The target is an AbrB/MazE/SpoVT family DNA-binding domain-containing protein from Holdemania, possibly one domain of it: MKATGIVRRLDDLGRLVIPKEIRKIYKLKEGDSIEFFVNEDSEIVLKKFSVLSDETESITRMCQTLQEVTEHPVLFVEDDQILCVGQAKLDEWRSQSLSVEFQECVKAYHVRPFDQVRLFAAKPETFKGTIFPVAVYGDWLGAFVVLEEDTPLQPQHLDIAQAFSRLLIRNHEH

The starting minibinder has 63 residues: INIIVVIRRERRGGRIMIVPYVKINDSPLTELPKDKLEILVRKLFEIYSPEQIERYEVKEEDQ

Folding the sequences together gives this model.
């Protein structure tokens, strides 16, 4: 944990401004929802609100399952970041900034193959794979992404990845 | 929830075999190799409780 050195006062209405430097680090934009948590140490924790936040462990297990069954790398993307990965060696990917190209590509509303797309803003490497979106009533919530490496995706791999995306859709269709 | 995991009994060459079969919603996953189906079944029970997963035995072939 690192101190920022930033100190702010509440105003007479109890308002507190999140400093611009902090907003940049966590990619907070006007209109984003923030959830407040309190802990036993009298700390107030702010988290960017996510529709899928209570499902992160379950979605991670889905990514791991897809990776084990298909033998391809699997990610889950939400809110312009990699939320979950199917392999521990990919854990560092969750902290990397995505390229604009991939951010636009991943927001598909139908299963979408892609090729020669950069994943990360700071890296030139391109990737090939398929997007399996989770969108409910026109709202894009996230997507599974299955990458091709040395072997192409087979029809049975597409079927199971799509089945998992449909499970998440069903959980949110009420 | 429409996750169906079955242990199927199939007649193959005059013998009864036990074969895993998985269906998620209306999508049967019949093209996966047996070892991958076994992984899938195990992982689904880690993700979902047994009450969320329907089990059934499909018919035995010919008497």

The site on the target is mostly helical. Its nonpolar residues include Met62, Val69, Ile160, Ala163, Phe164 and Leu167, and its charged ones include Arg61, Glu68, Glu71, Asp159, Arg166 and Arg170.

All structures and binding outcomes here come from computed models, not from measurements. Each design makes one or two swaps in the parent, the best binder so far. The first parent is the starting sequence, which cannot be placed on the target with confidence.

## Design 1: Glu31 to Gln

With Glu31 to Gln, the binder is predicted to grip the target about as well as the parent. The swap removes a negative charge from a loop, and the new amide only grazes the target's Pro155 and Gln156. So little contact probably offers little to gain, and the parent stays.

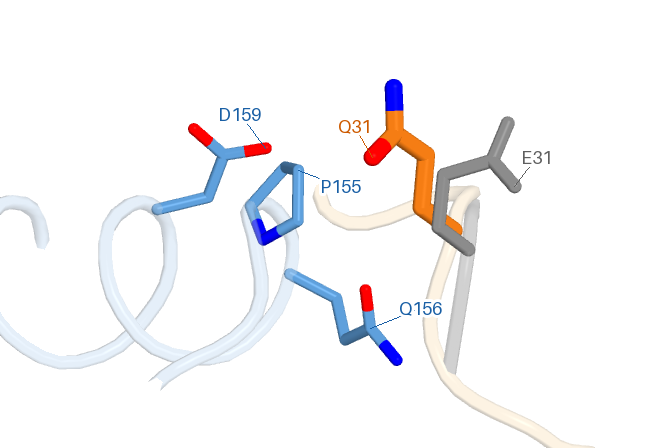
Glu31 to Gln near the target's Pro155, Gln156 and Asp159, with the old side chain gray, the new one orange and target residues blue. In every panel, a dashed line is a polar contact in that particular model; some don't hold up in repeat predictions, and the text doesn't count them.

## Design 2: Ile47 to Leu, Tyr48 to Asp

Swapping Ile47 to Leu and Tyr48 to Asp looks likely to hurt binding. The first reshapes a nonpolar side chain in the binder's first helix, and the second trades a ring for a charge in the following loop. Neither this design nor the parent docks reliably, so contacts cannot explain the drop. Both swaps are discarded.

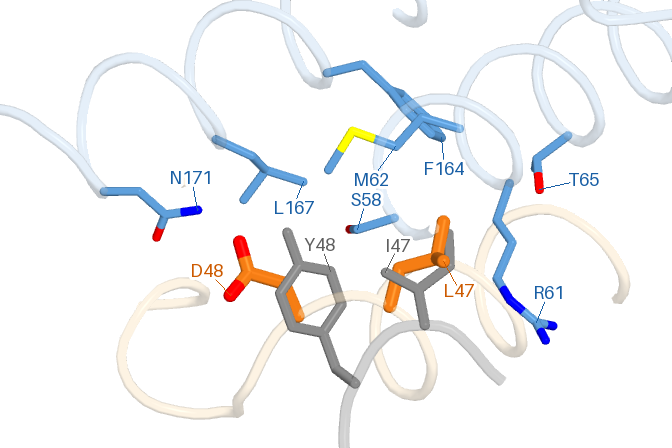
Ile47 to Leu and Tyr48 to Asp, with the target's Arg61, Met62, Phe164 and Leu167 among the residues drawn.

## Design 3: Leu40 to Gln

For Leu40 to Gln, the computed verdict on binding is unfavorable. A polar amide replaces a nonpolar side chain in the first helix. The placement is still uncertain, so lost hydrophobic surface is only a guess at the cause. Leu40 stays.

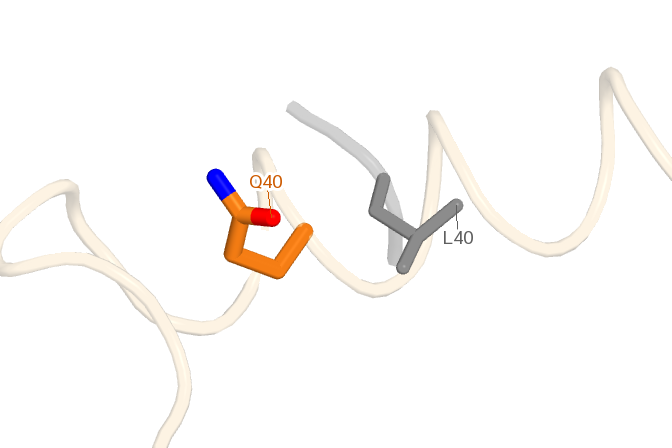
Leu40 to Gln, with the old binder laid onto the new pose and no target residue near enough to draw.

## Design 4: Asn25 to Val

Against the parent, the Asn25 to Val variant ranks lower for predicted binding. Valine puts a short, branched, nonpolar group into a loop, but there are no dependable contacts to interpret before or after. The swap is dropped.

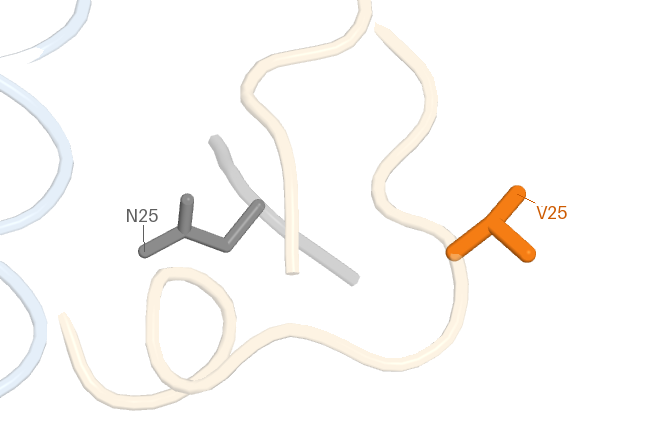
Asn25 to Val, with the old binder laid onto the new pose and no target residue within drawing range.

## Design 5: Asn25 to Asp

The modelled effect of Asn25 to Asp is improved engagement with the target. The binder now has a credible pose, in which Asp25 forms salt bridges with the target's Arg166 and Arg170. Aspartate is nearly the same shape as asparagine, so the added negative charge, facing two positive side chains, is the likely cause. This design becomes the parent.

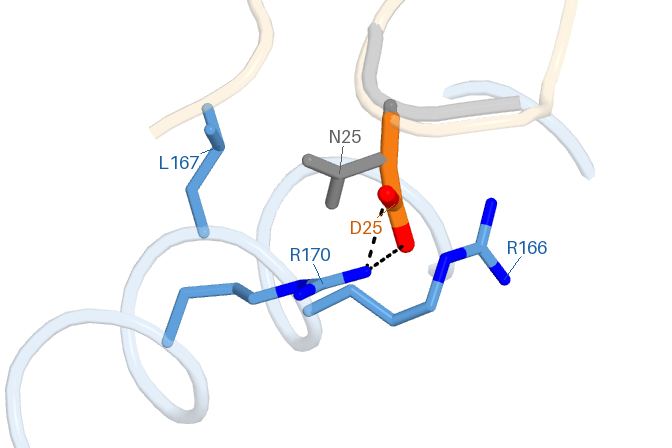
Asn25 to Asp beside the target's Arg166, Leu167 and Arg170.

## Design 6: Tyr48 to Asp

Tyr48 to Asp is expected to make the binder bind far worse. In the parent, the tyrosine lies against the target's Met62 and Leu167; with aspartate, the pose becomes unreliable. A short, charged group would cover these nonpolar residues poorly and is costly to pull out of water. That may also have contributed in design 2. Tyr48 stays.

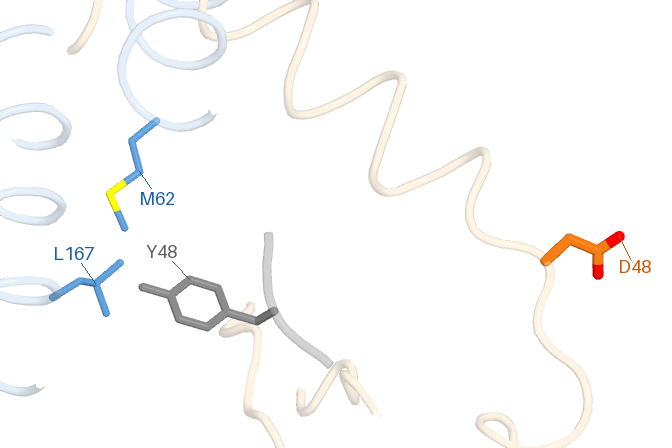
Tyr48 to Asp near the target's Met62 and Leu167, with the variant laid onto the parent's pose.

## Design 7: Leu40 to Tyr

With Leu40 to Tyr, the predicted grip is far weaker. The leucine nestles against the target's Ile160 and Phe164, whereas the tyrosine variant has no trustworthy placement. Together with the glutamine result, this suggests a spot that wants a medium-sized, wholly nonpolar side chain. The parent is unchanged.

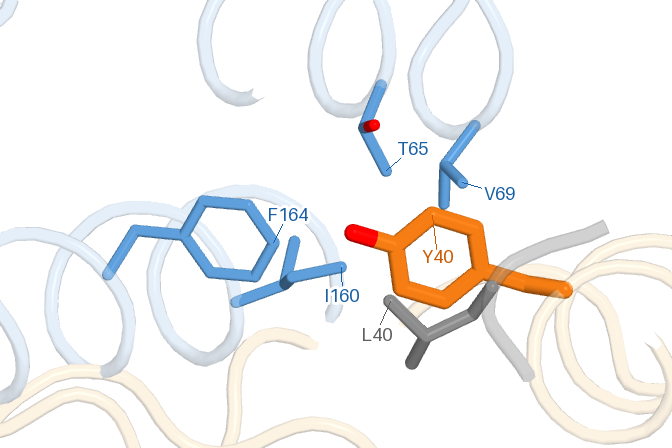
Leu40 to Tyr among the target's Thr65, Val69, Ile160 and Phe164, with the variant laid onto the parent's pose.

## Design 8: Ile24 to Val

Ile24 to Val seems, in the model, to hurt binding. From the binder's second strand, isoleucine reaches the target's Ala163, Phe164 and Leu167. Valine, one carbon smaller, no longer reaches Phe164. The binder's Glu46 gains a salt bridge with the target's Arg61, but this apparently does not make up for the thinner packing. Ile24 stays.

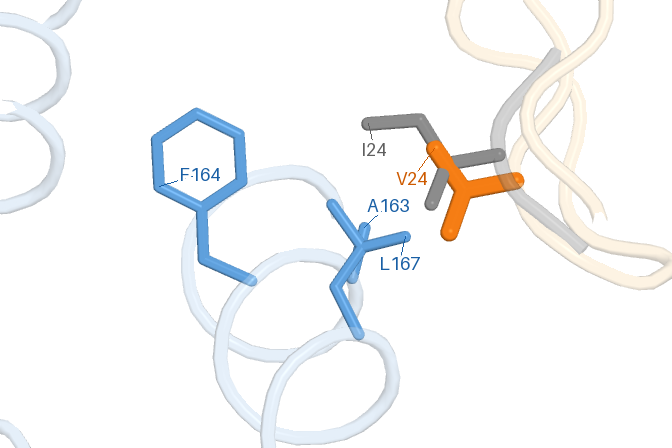
Ile24 to Val against the target's Ala163, Phe164 and Leu167.

## Design 9: Leu32 to Phe, Leu40 to Asn

For Leu32 to Phe with Leu40 to Asn, the predicted verdict is strongly unfavorable. In the parent, the loop residue Leu32 rests on the target's Val69 and Gln156, and Leu40 on its Ile160 and Phe164. The variant no longer docks convincingly. A small polar residue at 40 fits the earlier pattern of losses, but the two effects cannot be separated. Neither swap is kept.

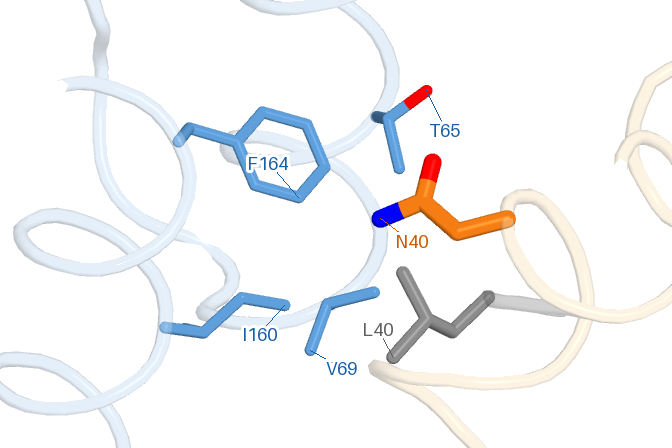
Leu40 to Asn among the target's Thr65, Val69, Ile160 and Phe164, with the variant laid onto the parent's pose.

## Design 10: Ile39 to Val

The Ile39 to Val variant ranks level with the parent for computed binding. Both side chains, in the first helix, only brush the target's Glu68 and Val69. The same trimming was costly at position 24, so a carbon seems to matter more where the packing is closer. The parent keeps Ile39.

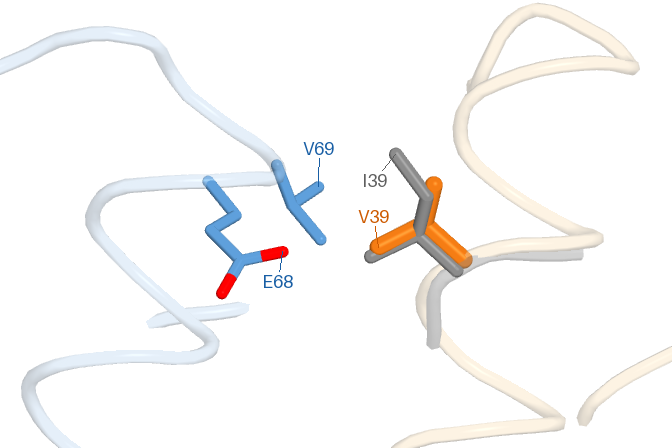
Ile39 to Val next to the target's Glu68 and Val69.

## Design 11: Leu32 to Phe, Leu40 to Tyr

Combining Leu32 to Phe with Leu40 to Tyr sharply reduces modelled engagement. Rings replace the leucines that met the target's Val69, Gln156, Ile160 and Phe164, and confidence in the pose is lost. Tyr40 alone did this in design 7, so Phe32 offers no rescue, though its own effect is unknown. Both leucines stay.

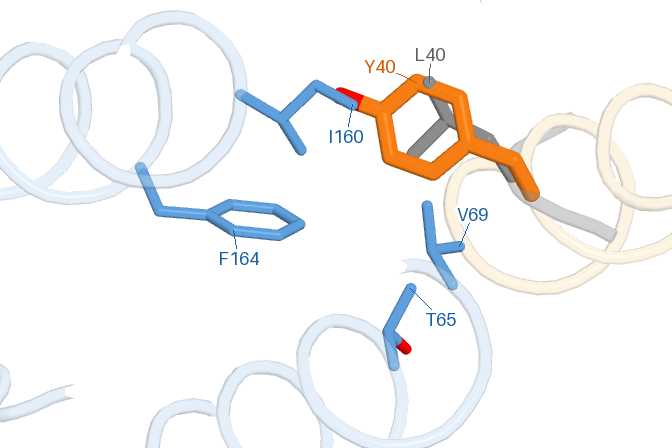
Leu40 to Tyr with the target's Thr65, Val69, Ile160 and Phe164.

## Design 12: Glu46 to Asp

Glu46 to Asp is expected to make no real difference to binding. The glutamate, in the first helix, makes only glancing contact with the target's Arg61, while the shorter aspartate variant forms a hydrogen bond to it involving backbone. Such a bond may gain little over bonding to water. The swap is not carried forward.

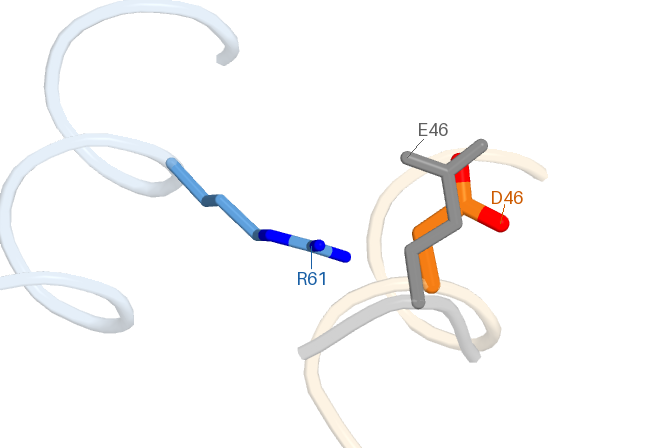
Glu46 to Asp beside the target's Arg61.

## Design 13: Lys43 to Leu, Leu44 to Gln

With Lys43 to Leu and Leu44 to Gln, the binder is predicted to grip far worse. In the parent's first helix, Lys43 lies along the target's Thr65 and forms a salt bridge with its Glu68, while Leu44 lightly touches its Phe164. The variant has no settled pose. Losing the charge pair, putting a polar group near Phe164, or both could be responsible. The parent stands.

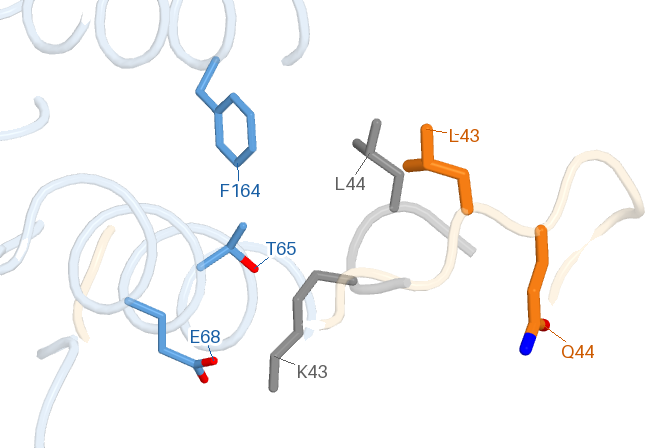
Lys43 to Leu and Leu44 to Gln near the target's Thr65, Glu68 and Phe164, with the variant laid onto the parent's pose.

## Design 14: Ile1 to Pro, Lys43 to Arg

Ile1 to Pro with Lys43 to Arg appears to help predicted binding. At the start of the first strand, isoleucine skims the target's Leu167 and Asn171, while proline holds no steady contact. Arg43 keeps the lysine's contact with the target's Thr65 and its salt bridge with Glu68. The contacts do not explain the gain, and neither swap can claim it alone. Both enter the new parent.

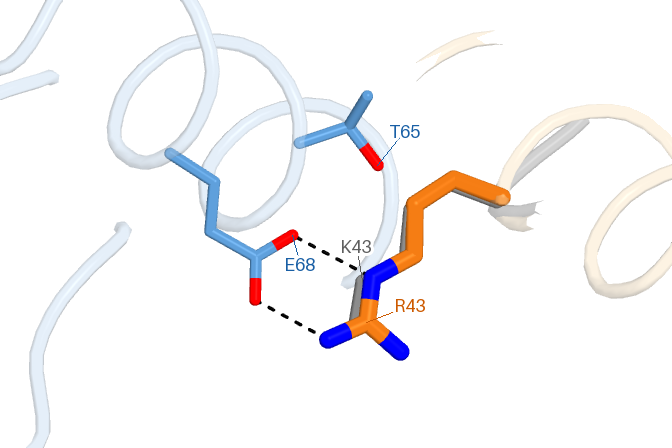
Lys43 to Arg against the target's Thr65 and Glu68.

## Design 15: Asp25 to Phe

For Asp25 to Phe, the computed verdict is favorable. The salt bridges with the target's Arg166 and Arg170 give way to packing against both arginines and Leu167. The binder's Asp26 now pairs with Arg166, and its Glu46 gains a backbone hydrogen bond to the target's Arg61, while its Ser27 loses a hydrogen bond to Arg166.

Arginine can pair with an acid or lie against an aromatic ring. That may be why both aspartate and phenylalanine suit this position, whereas valine offers neither option. This design is the new parent.

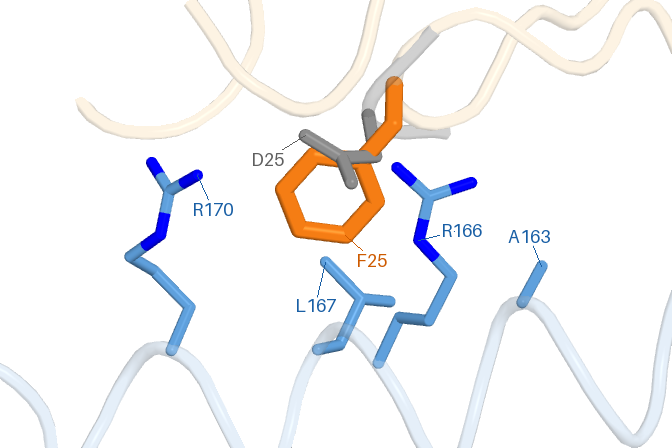
Asp25 to Phe among the target's Ala163, Arg166, Leu167 and Arg170.

## Design 16: Phe25 to Asp, Ser27 to Gly

The variant with Phe25 to Asp and Ser27 to Gly ranks far above the parent for predicted binding. Asp25 trades the ring's packing for a salt bridge with the target's Arg170. Gly27, like the serine, hardly touches the target's Arg166. Elsewhere, the binder's Pro1, Pro28 and Thr30 settle against the target's Leu167, Asp159 and Gln156, respectively. The binder's Ile3 loses the target's Leu167, Ile24 loses Phe164, and Asp26 loses its salt bridge with Arg166.

This sequence differs from design 14 only at position 27, which singles out glycine as the source of the gain over that design. Glycine allows backbone angles that other residues resist, and probably lets the loop seat better. Both swaps are carried forward.

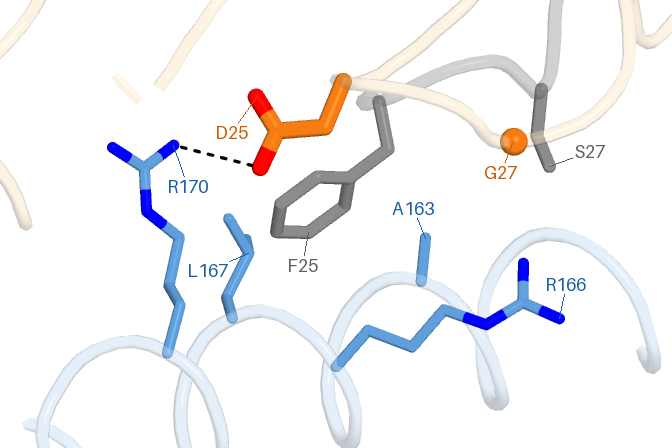
Phe25 to Asp and Ser27 to Gly by the target's Ala163, Arg166, Leu167 and Arg170.

## Design 17: Lys36 to Phe

Lys36 to Phe greatly reduces modelled engagement. From the first helix, the lysine hydrogen bonds to the backbone of the target's Glu68, lies against its Val69 and Glu71, and forms a salt bridge with Glu71. The phenylalanine variant cannot be placed reliably. A ring can supply neither polar interaction, which likely explains the loss. Lys36 stays.

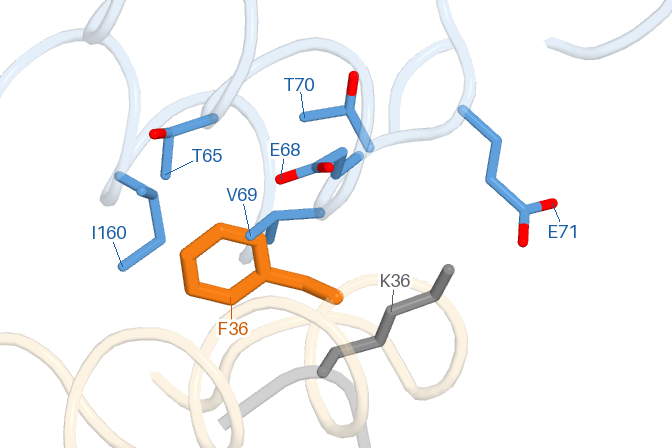
Lys36 to Phe near the target's Glu68, Val69, Glu71 and neighbors, with the variant laid onto the parent's pose.

## Design 18: Tyr48 to His

Tyr48 to His is expected to leave binding about the same. Tyrosine covers the target's Met62 and Leu167, while histidine just reaches Leu167. Full coverage therefore seems dispensable in this parent, and aspartate's earlier cost may owe more to its charge or lack of a ring. The parent is retained.

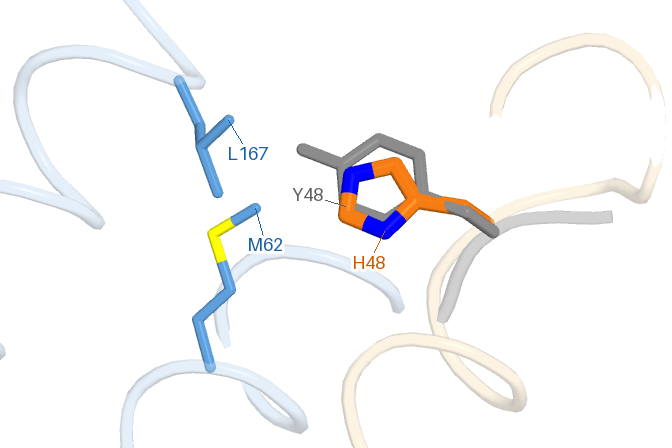
Tyr48 to His beside the target's Met62 and Leu167.

## What the target wants

The best binder is design 16, with a confidently modelled interface and far better predicted binding than the start. It carries Ile1 to Pro, Asn25 to Asp, Ser27 to Gly and Lys43 to Arg: PNIIVVIRRERRGGRIMIVPYVKIDDGPLTELPKDKLEILVRRLFEIYSPEQIERYEVKEEDQ

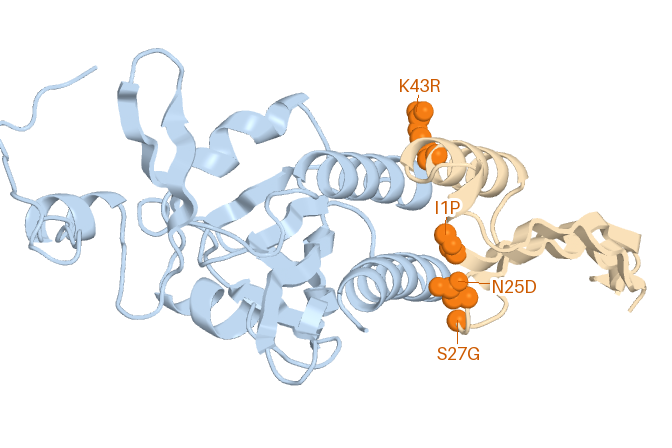
The final complex, with the target pale blue, the binder pale orange and side chains that differ from the start as orange spheres.

The predictions favor nonpolar side chains that fit the target's hydrophobic surface closely: Leu40 against Ile160 and Phe164, Ile24 against Ala163 and Leu167, and a ring at 48 near Leu167. The binder's Pro1, Leu32, Leu44 and Ile47 extend this packing, though none is tested alone.

Around that surface, they favor complementary charges: Lys36 for the target's Glu71, arginine or lysine at 43 for its Glu68, and Asp25 for its Arg170, which the binder's Glu54 also pairs with. Phenylalanine outranks aspartate at 25 alongside Ser27, but is untested alongside Gly27. That glycine is strongly favored, and with it the binder's Pro28 and Thr30 meet the target's Asp159, the threonine through a hydrogen bond.

Conservative swaps at 31, 39 and 46 make little predicted difference. The models argue against polar or bulky replacements for Leu40, valine at 24 or 25, aspartate at 48, and an aromatic ring in place of Lys36.